Q: What is the target?

A: It is a liver-type-like fatty acid-binding protein from Dryophthorinae, possibly one domain of the full protein.

Q: These are the starting sequences.

Target: MVQISGSYQAVSNENFLEYIKSFAVADEIAEKIANSKTPVVIEEEGDDKITITYGGQPTTYVYGQAVDVTLPTGSTVKAIATRNGNTITFNSTSIKNADVKETKTFEFSDSGLTSTSVNHKGLKAAVHYKRL

Minibinder: SMSYREKLSAQAEELKNEVHRLALEKGEATEDDEDEVVELEFEDEEVREAQKKAELHLFFLNQYADLLDDQ

In silico complex, binder last:
């Protein structure tokens, strides 16, 4: 079993800028996000929980259970994390529009992780992280 | 200059206002519906597409806005 807990920093990506642009976000904002070096902090607790922090507030997932991720603005996404070995998959769906969704897969290795995303439009991106 | 958080708020408001403007033009909303347009159901395809764009932006905020935070 590869160590999952740790801090991870993006080192390269495929198609991530165009992927972010597909979400109706201004080009300047999309470029900032696509080039972000903000560490992703991942903390496992036991064999059933994972906490992900993207520089802001942490989100804790219990594998197989839906959680509501709500911004201060009231916008809500329903997300489910599932785990299979060294792979964690997050399925997120807009509560306001069930057609808007994203599947994100973290594949962990000894050197870091690769995040692969696909959204409801069929767009795909990958982000490669090194473990800090 | 505007912070990234201010820019996100402005874009969210702009998208909401576009839905409302189109819905008024198409007779599917009134001036009183301005704050509710992202939650209403519409028949007109142009209004629905504008609404989808606004909903997509809100989804983006949930998934990725935290990557804008500076240390």
């Amino acid at each position: 079993m590869v160590q999952i807990s740790g801090s991870y920093q993006a080192v390269s990506n495929e198609n991530f800028l165009e992927y972010i642009k597909s979400f109706a976000v201004a080009d300047e904002i999309a470029e900032k996000i696509a080039n972000s070096k903000t560490p992703v902090v991942i903390e496992e607790e036991g064999d059933d929980k994972i906490t992900i922090t993207y520089g802001g507030q942490p989100t804790t997932y219990v594998y197989g259970q839906a959680v509501d991720v709500t911004l201060p603005t009231g916008s809500t996404v329903k997300a489910i994390a599932t785990r299979n070995g060294n792979t964690i998959t997050f399925n997120s769906t807009s509560i306001k529009n069930a057609d808007v969704k994203e599947t994100k897969t973290f594949e962990f290795s000894d050197s870091g992780l690769t995040s692969t995303s696909v959204n409801h439009k069929g767009l795909k991106a990958a982000v490669h992280y090194k473990r800090l | 200059s505007m912070s990234y958080r201010e820019k996100l708020s402005a874009q969210a408001e702009e998208l909401k206002n576009e839905v409302h403007r189109l819905a008024l033009e198409k007779g599917e909303a009134t001036e009183d519906d301005e704050d509710e347009v992202v939650e209403l159901e519409f028949e007109d395809e142009e209004v629905r597409e504008a609404q989808k764009k606004a909903e997509l932006h809100l989804f983006f905020l949930n998934q990725y806005a935290d990557l804008l935070d500076d240390q």

Where do they meet?

A: The site spans a helical region of the target, including F23 and I33, and strands bearing V77, S92 and E102, with their neighboring loops. The binder lays its third helix across both, while its first helix meets the target's E28 and I29 and its second reaches K96. All structures and effects here come from computation, not from experiment. Each step is compared with the reference, the best design up to that point.

Q: What comes of F to Y at position 59, in the third helix, with D to F at position 69, in the loop beyond?

A: The rank is about the same, so the starting design remains the reference. The binder's Y59 keeps much of the old ring's packing, including the target's F23, V77 and V100, and hydrogen-bonds to E102, while the binder's Q63 loses its own bond to E102. The binder's F69 settles against the target's G55 and G56.

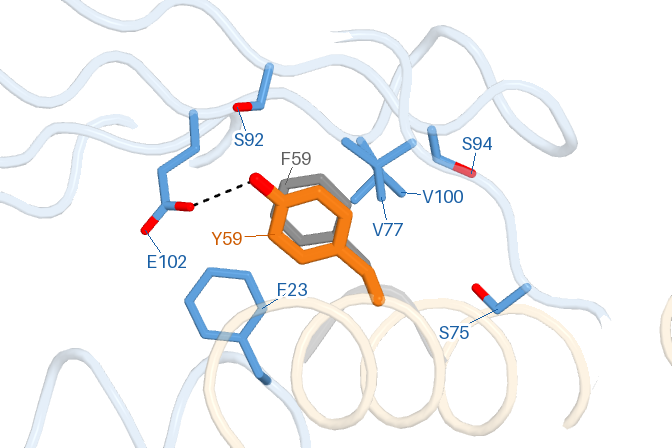
F to Y at position 59 near the target's F23, V77 and E102, with the old side chain gray, the new one orange and target residues blue. These views use one predicted model apiece and draw its polar contacts as dashes; the text follows the consensus of the predictions, so the two can differ.

Q: And F to N at position 59, with D to F at position 66?

A: This pair is predicted to bind worse. The binder's N59 hydrogen-bonds to the target's S94 but retains only V77 from the ring's broad packing. Its F66 extends from the target's Y54 to Q57 and P72. The vacated pocket is a likely cost, though the mutations are not separated.

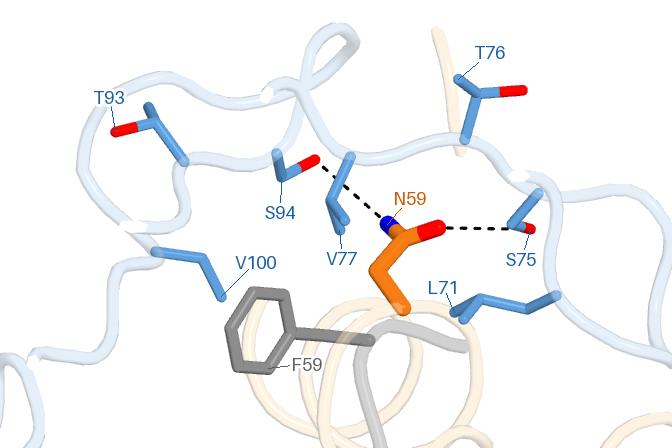
F to N at position 59, with the target's V77, S94 and V100.

Q: What about N to E at position 62 and L to F at position 67, both in the third helix?

A: They give a predicted loss. The binder's N62 hydrogen-bonds to the target's V69 backbone and to S75; E62 bonds to the T76 and V77 backbone instead. The binder's F67 loses a backbone bond to the target's S36, and its Y64 leaves F16, Y19 and I20. The larger side chains may unsettle the helix's fit.

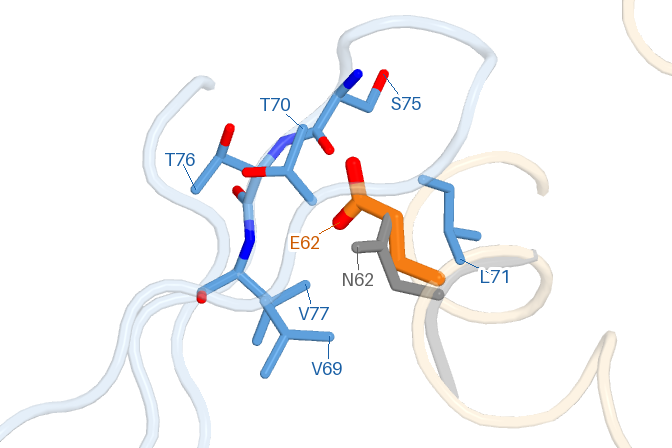
N to E at position 62, with the target's V69, S75, T76 and V77.

Q: How does H to W at position 57 fare alongside F to M at position 60?

A: The variant ranks lower. The binder's H57 hydrogen-bonds to the backbone of the target's A24, whereas W57 only leans on that residue. Its M60 keeps the target's F23, V25 and I33 but misses I20. Either mutation could be responsible.

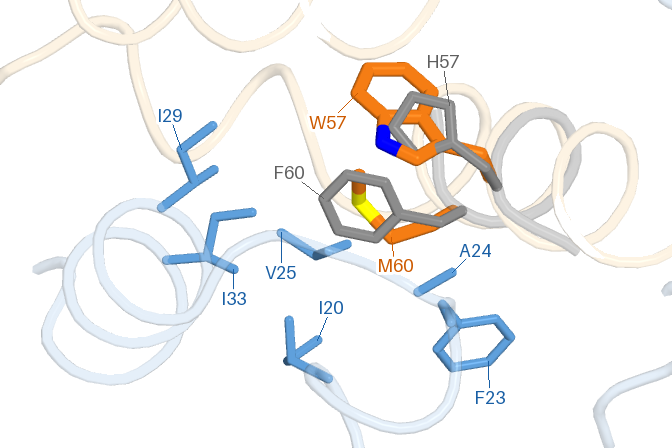
H to W at position 57 and F to M at position 60, with the target's I20, F23 and A24.

Q: Take F to K at position 59 with Q to W at position 63.

A: The predicted loss is large, and no reliable binding arrangement emerges. A charge replaces the binder's enclosed F59 ring, and a bulky ring replaces Q63, which hydrogen-bonds to the target's S92 and E102. Both plausibly fit poorly, but there are no dependable new contacts to inspect.

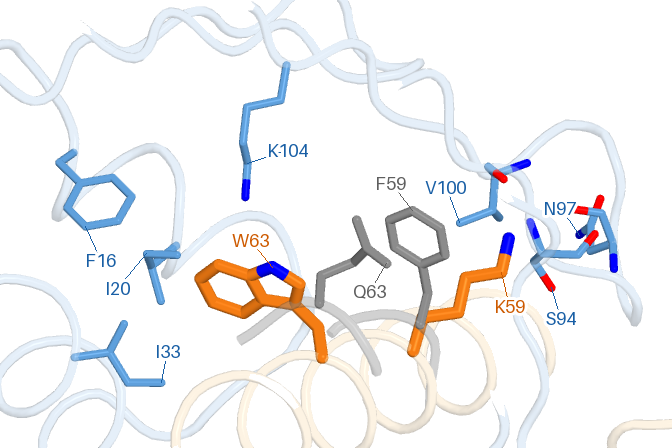
F to K at position 59 and Q to W at position 63, overlaid on the earlier pose near the target's I20, S94 and V100.

Q: What about E to Q at position 55 and D to N at position 66?

A: This design is predicted to bind better and becomes the reference. The binder's Q55 keeps the hydrogen bond to the target's N97, packs against it and adds a bond to the K96 backbone. Its N66 touches the target's Q57 as well as Y54. Neutral amides may be easier to bury than acids, though the credit belongs to the pair.

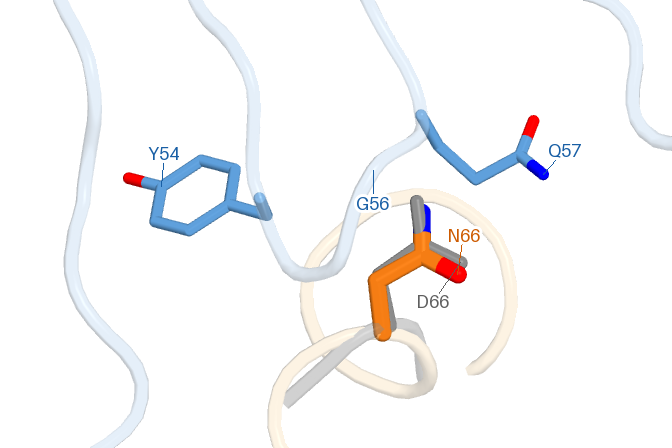
D to N at position 66, with the target's Y54, G56 and Q57.

Q: How about L to V at position 61 with Y to R at position 64?

A: It ranks far lower, and its placement on the target is uncertain. The binder's L61 only grazes the target's L71, but Y64 nestles among F16, Y19 and I20 and hydrogen-bonds to E102. Putting a charge in that largely nonpolar hollow is the likelier problem.

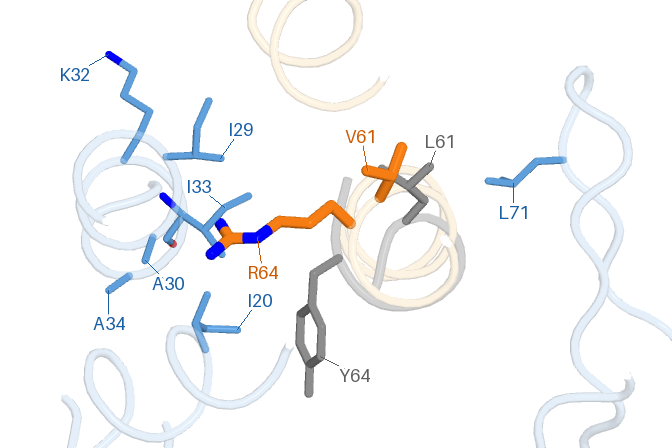
L to V at position 61 and Y to R at position 64, overlaid on the earlier pose near the target's I20, I33 and L71.

Q: And L to I at position 58 with F to K at position 59?

A: These are predicted to bind much worse, with no trustworthy model of the complex. The binder's L58 merely brushes the target's S75, while F59 fills a pocket. Both K59 variants lose a defined pose, which points to the lysine without isolating it.

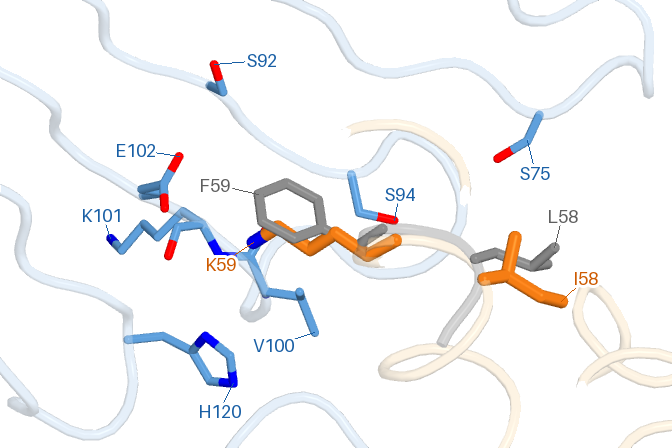
L to I at position 58 and F to K at position 59, overlaid on the earlier pose near the target's S75, V100 and E102.

Q: What does L to E at position 56, in the third helix, do?

A: It brings a predicted gain and joins the reference. The binder's L56 rests on the target's F23. E56 keeps that contact, reaches V100, hydrogen-bonds to H120 and forms a salt bridge with K121. This mutation stands alone, and the likely explanation is that glutamate's carbon stem still packs while its charged tip finds polar partners.

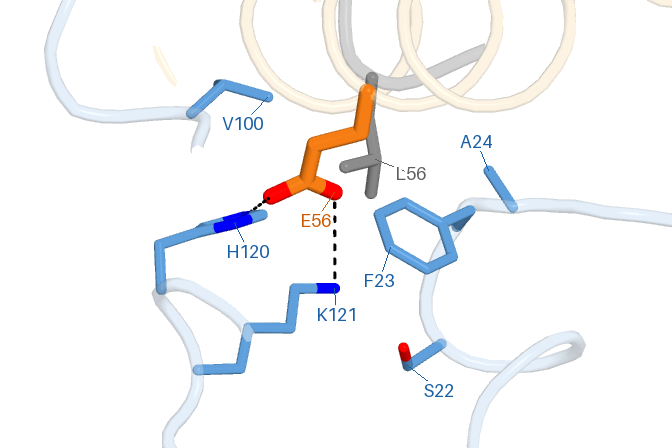
L to E at position 56, with the target's F23, H120 and K121.

Q: What about Y to W at position 4, in the first helix?

A: The rank hardly moves, so Y4 stays. The binder's W4 still lies against the target's E28 and K32 and adds I29, but loses the hydrogen bond to E28. Those changes may offset each other.

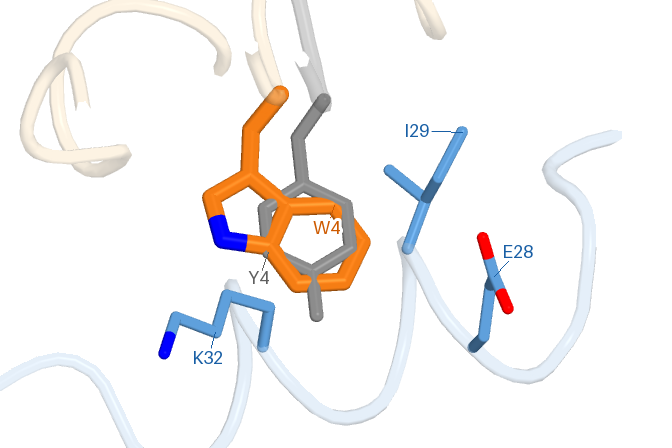
Y to W at position 4, with the target's E28, I29 and K32.

Q: And K to L at position 7 with V to L at position 38, in the second helix?

A: The prediction is essentially unchanged, and neither is kept. The binder's L7 gives up the salt bridge to the target's E28, and its L38 has less contact with K96 than the valine does. These contacts appear dispensable.

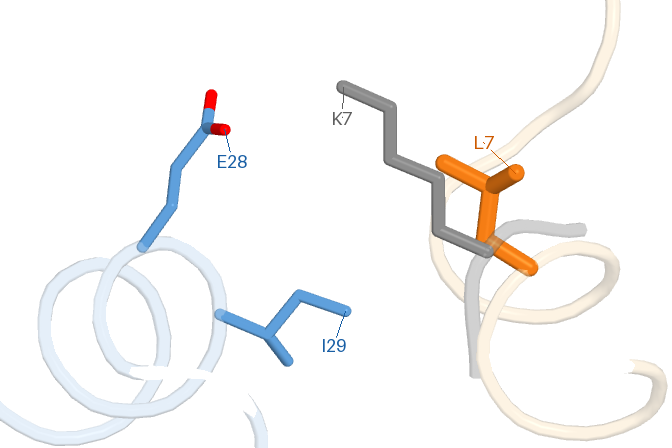
K to L at position 7, with the target's E28 and I29.

Q: How does L to W at position 8 do with F to Y at position 60?

A: The pair ranks lower. The binder's W8 spreads from the target's I29 to V25 and I33. Its Y60 hydrogen-bonds to the target's Y19 and N119 but leaves I20, V25 and I33, and its F59 loses the target's F23. The hydroxyl may draw the ring off its nonpolar patch, or W8 may crowd it out.

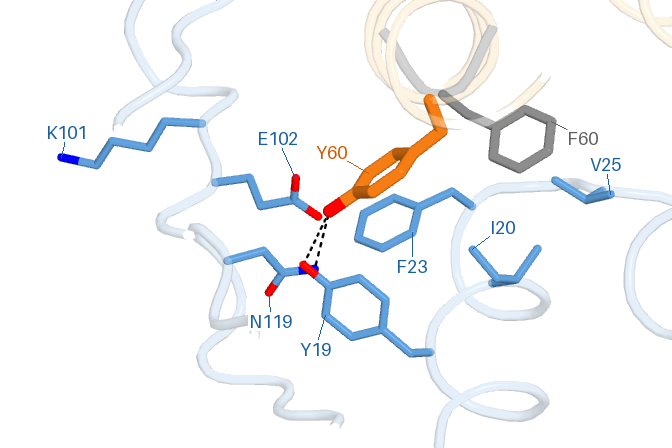
F to Y at position 60, with the target's Y19, F23 and N119.

Q: What follows from E to D at position 39 and F to L at position 60?

A: The design ranks higher, and both mutations enter the reference. The binder's shorter D39 keeps the salt bridge to the target's K96. Its L60 holds the target's I20, F23 and V25 while releasing I33, and its L67 gains packing on S36. A compact leucine may let the helix seat better, but the contacts do not clearly explain the gain or assign it to either mutation.

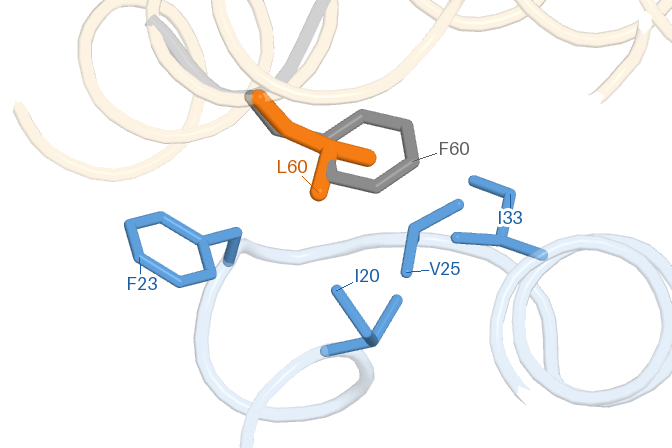
F to L at position 60, with the target's I20, F23, V25 and I33.

Q: What about Y to W at position 4 with L to K at position 15?

A: They rank about level with the reference and are left out. The binder's W4 again trades a hydrogen bond to the target's E28 for contact with I29. Its K15, replacing a leucine that skims the target's A24, bonds to that backbone, but the binder's H57 loses its bond there.

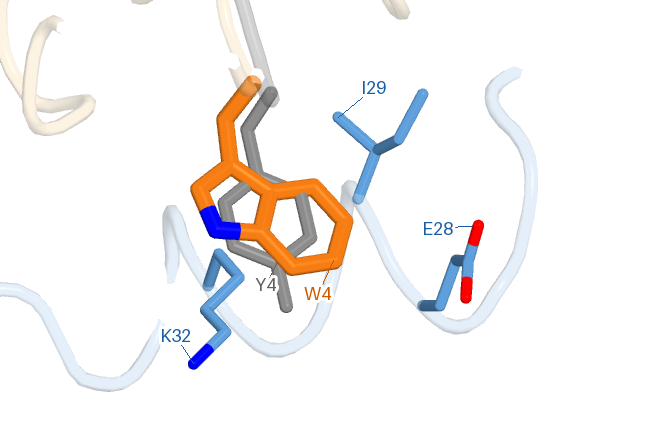
Y to W at position 4, with the target's E28, I29 and K32.

Q: And N to H at position 62 with N to P at position 66?

A: The result is a predicted loss. The binder's H62 packs against the target's V69, L71 and V77 without the asparagine's hydrogen bonds. Its P66 still touches the target's Y54, but proline lacks the backbone NH that a helix uses, and the binder's Q63 loses its bond to the target's S92. Lost bonding and helix strain could both contribute.

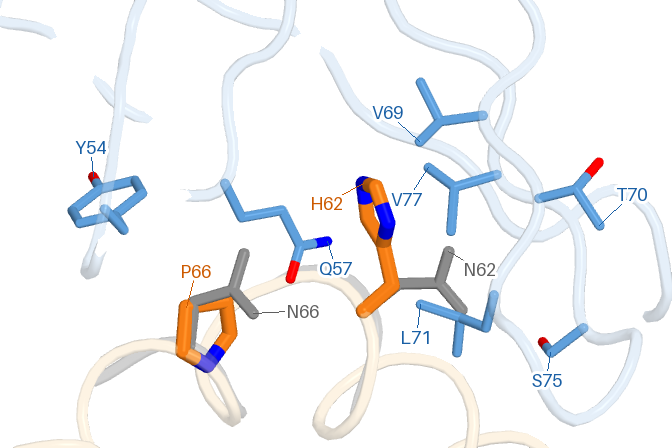
N to H at position 62 and N to P at position 66, with the target's Y54, V69 and S75.

Q: What does L to F at position 68, ending the third helix, do?

A: It is predicted to bind worse. The binder's F68 meets the same target residues as the leucine, I29, K32 and I33, but its neighbor L67 loses packing on the target's I33 and S36. The ring seems too bulky for this spot.

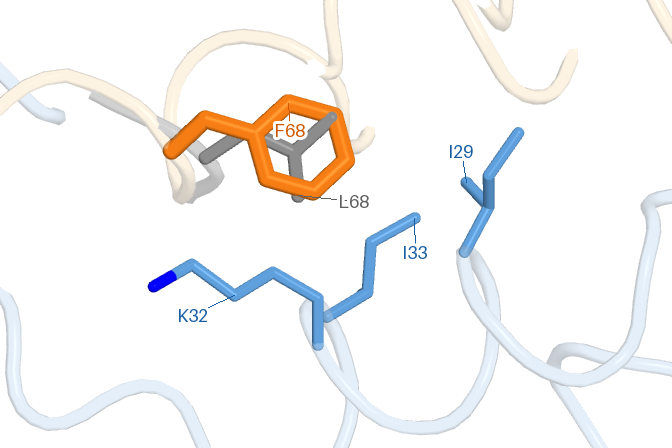
L to F at position 68, with the target's I29, K32 and I33.

Q: How about Y to W at position 4 with R to K at position 48, in the third helix?

A: There is no clear predicted change, so the reference holds. The binder's W4 again adds the target's I29 and drops the bond to E28. Neither arginine nor lysine at binder position 48 engages the target consistently.

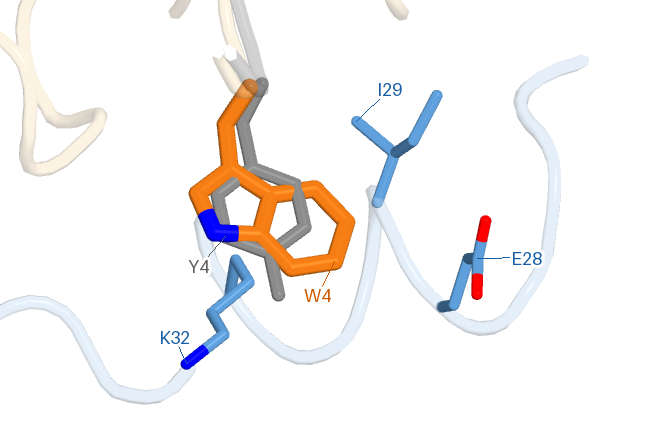
Y to W at position 4, with the target's E28, I29 and K32.

Q: And Y to W at position 4 alone, on this reference?

A: It ranks about the same and is not adopted. The exchange of a bond to the target's E28 for packing on I29 recurs, suggesting that either ring serves.

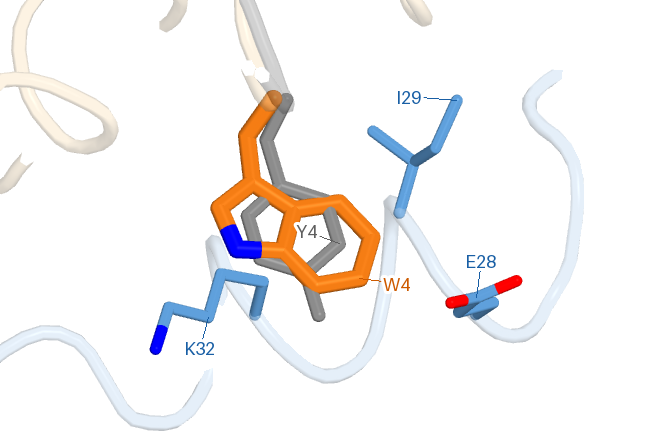
Y to W at position 4, with the target's E28, I29 and K32.

Q: What about K to E at position 52, in the third helix?

A: The rank stays roughly level, and K52 remains. The binder's lysine lies against the target's V100, whereas E52 only skirts N97 and H120. Charge appears to matter little here.

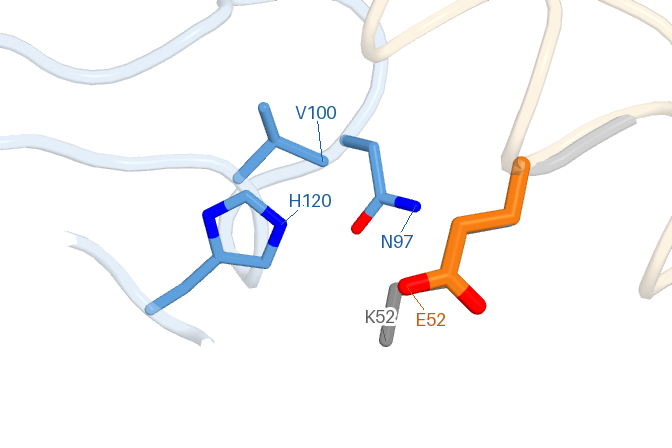
K to E at position 52, with the target's N97, V100 and H120.

Q: Which design is best overall?

A: It is the one carrying D39, Q55, E56, L60 and N66. It is predicted to bind far better than the start, with a confidently modelled interface.

Final sequence: SMSYREKLSAQAEELKNEVHRLALEKGEATEDDEDEVVDLEFEDEEVREAQKKAQEHLFLLNQYANLLDDQ

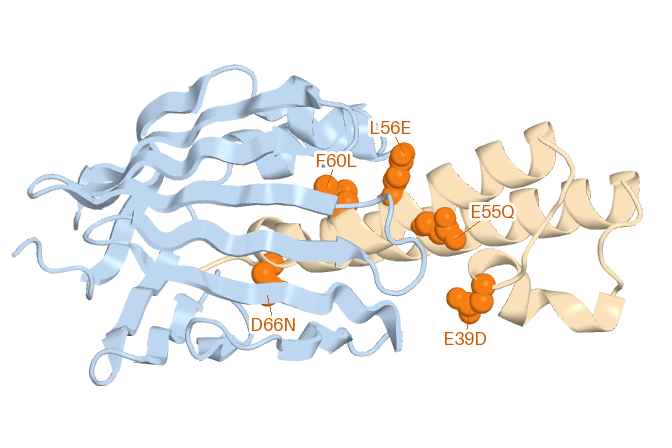
The final complex, with the target pale blue, the binder pale orange and side chains that differ from the start as orange spheres.

Q: What does this target want from a binder?

A: The predictions favor a third helix anchored by an aromatic ring at position 59, among the target's F23, V77 and V100, and by tyrosine at 64, beside F16, Y19, I20 and E102. Leucines at binder positions 60, 67 and 68 suit the target's helical surface.

Around that core, they favor polar side chains with partners in reach. The binder's H57 bonds to the target's A24 backbone, N62 to V69 and S75, and Q63 to S92 and E102, while E56 pairs with H120 and K121. Amides at binder positions 55 and 66 are favored together, as is D39 with L60. Binder positions 4, 7, 38, 48 and 52 tolerate the substitutions tried.

The predictions argue against positive charge at binder positions 59 and 64, a small polar residue at 59, tyrosine at 60, larger replacements for N62, proline at 66 and phenylalanine at 68. Only the last is tested alone; the other cautions are inferred from paired mutations.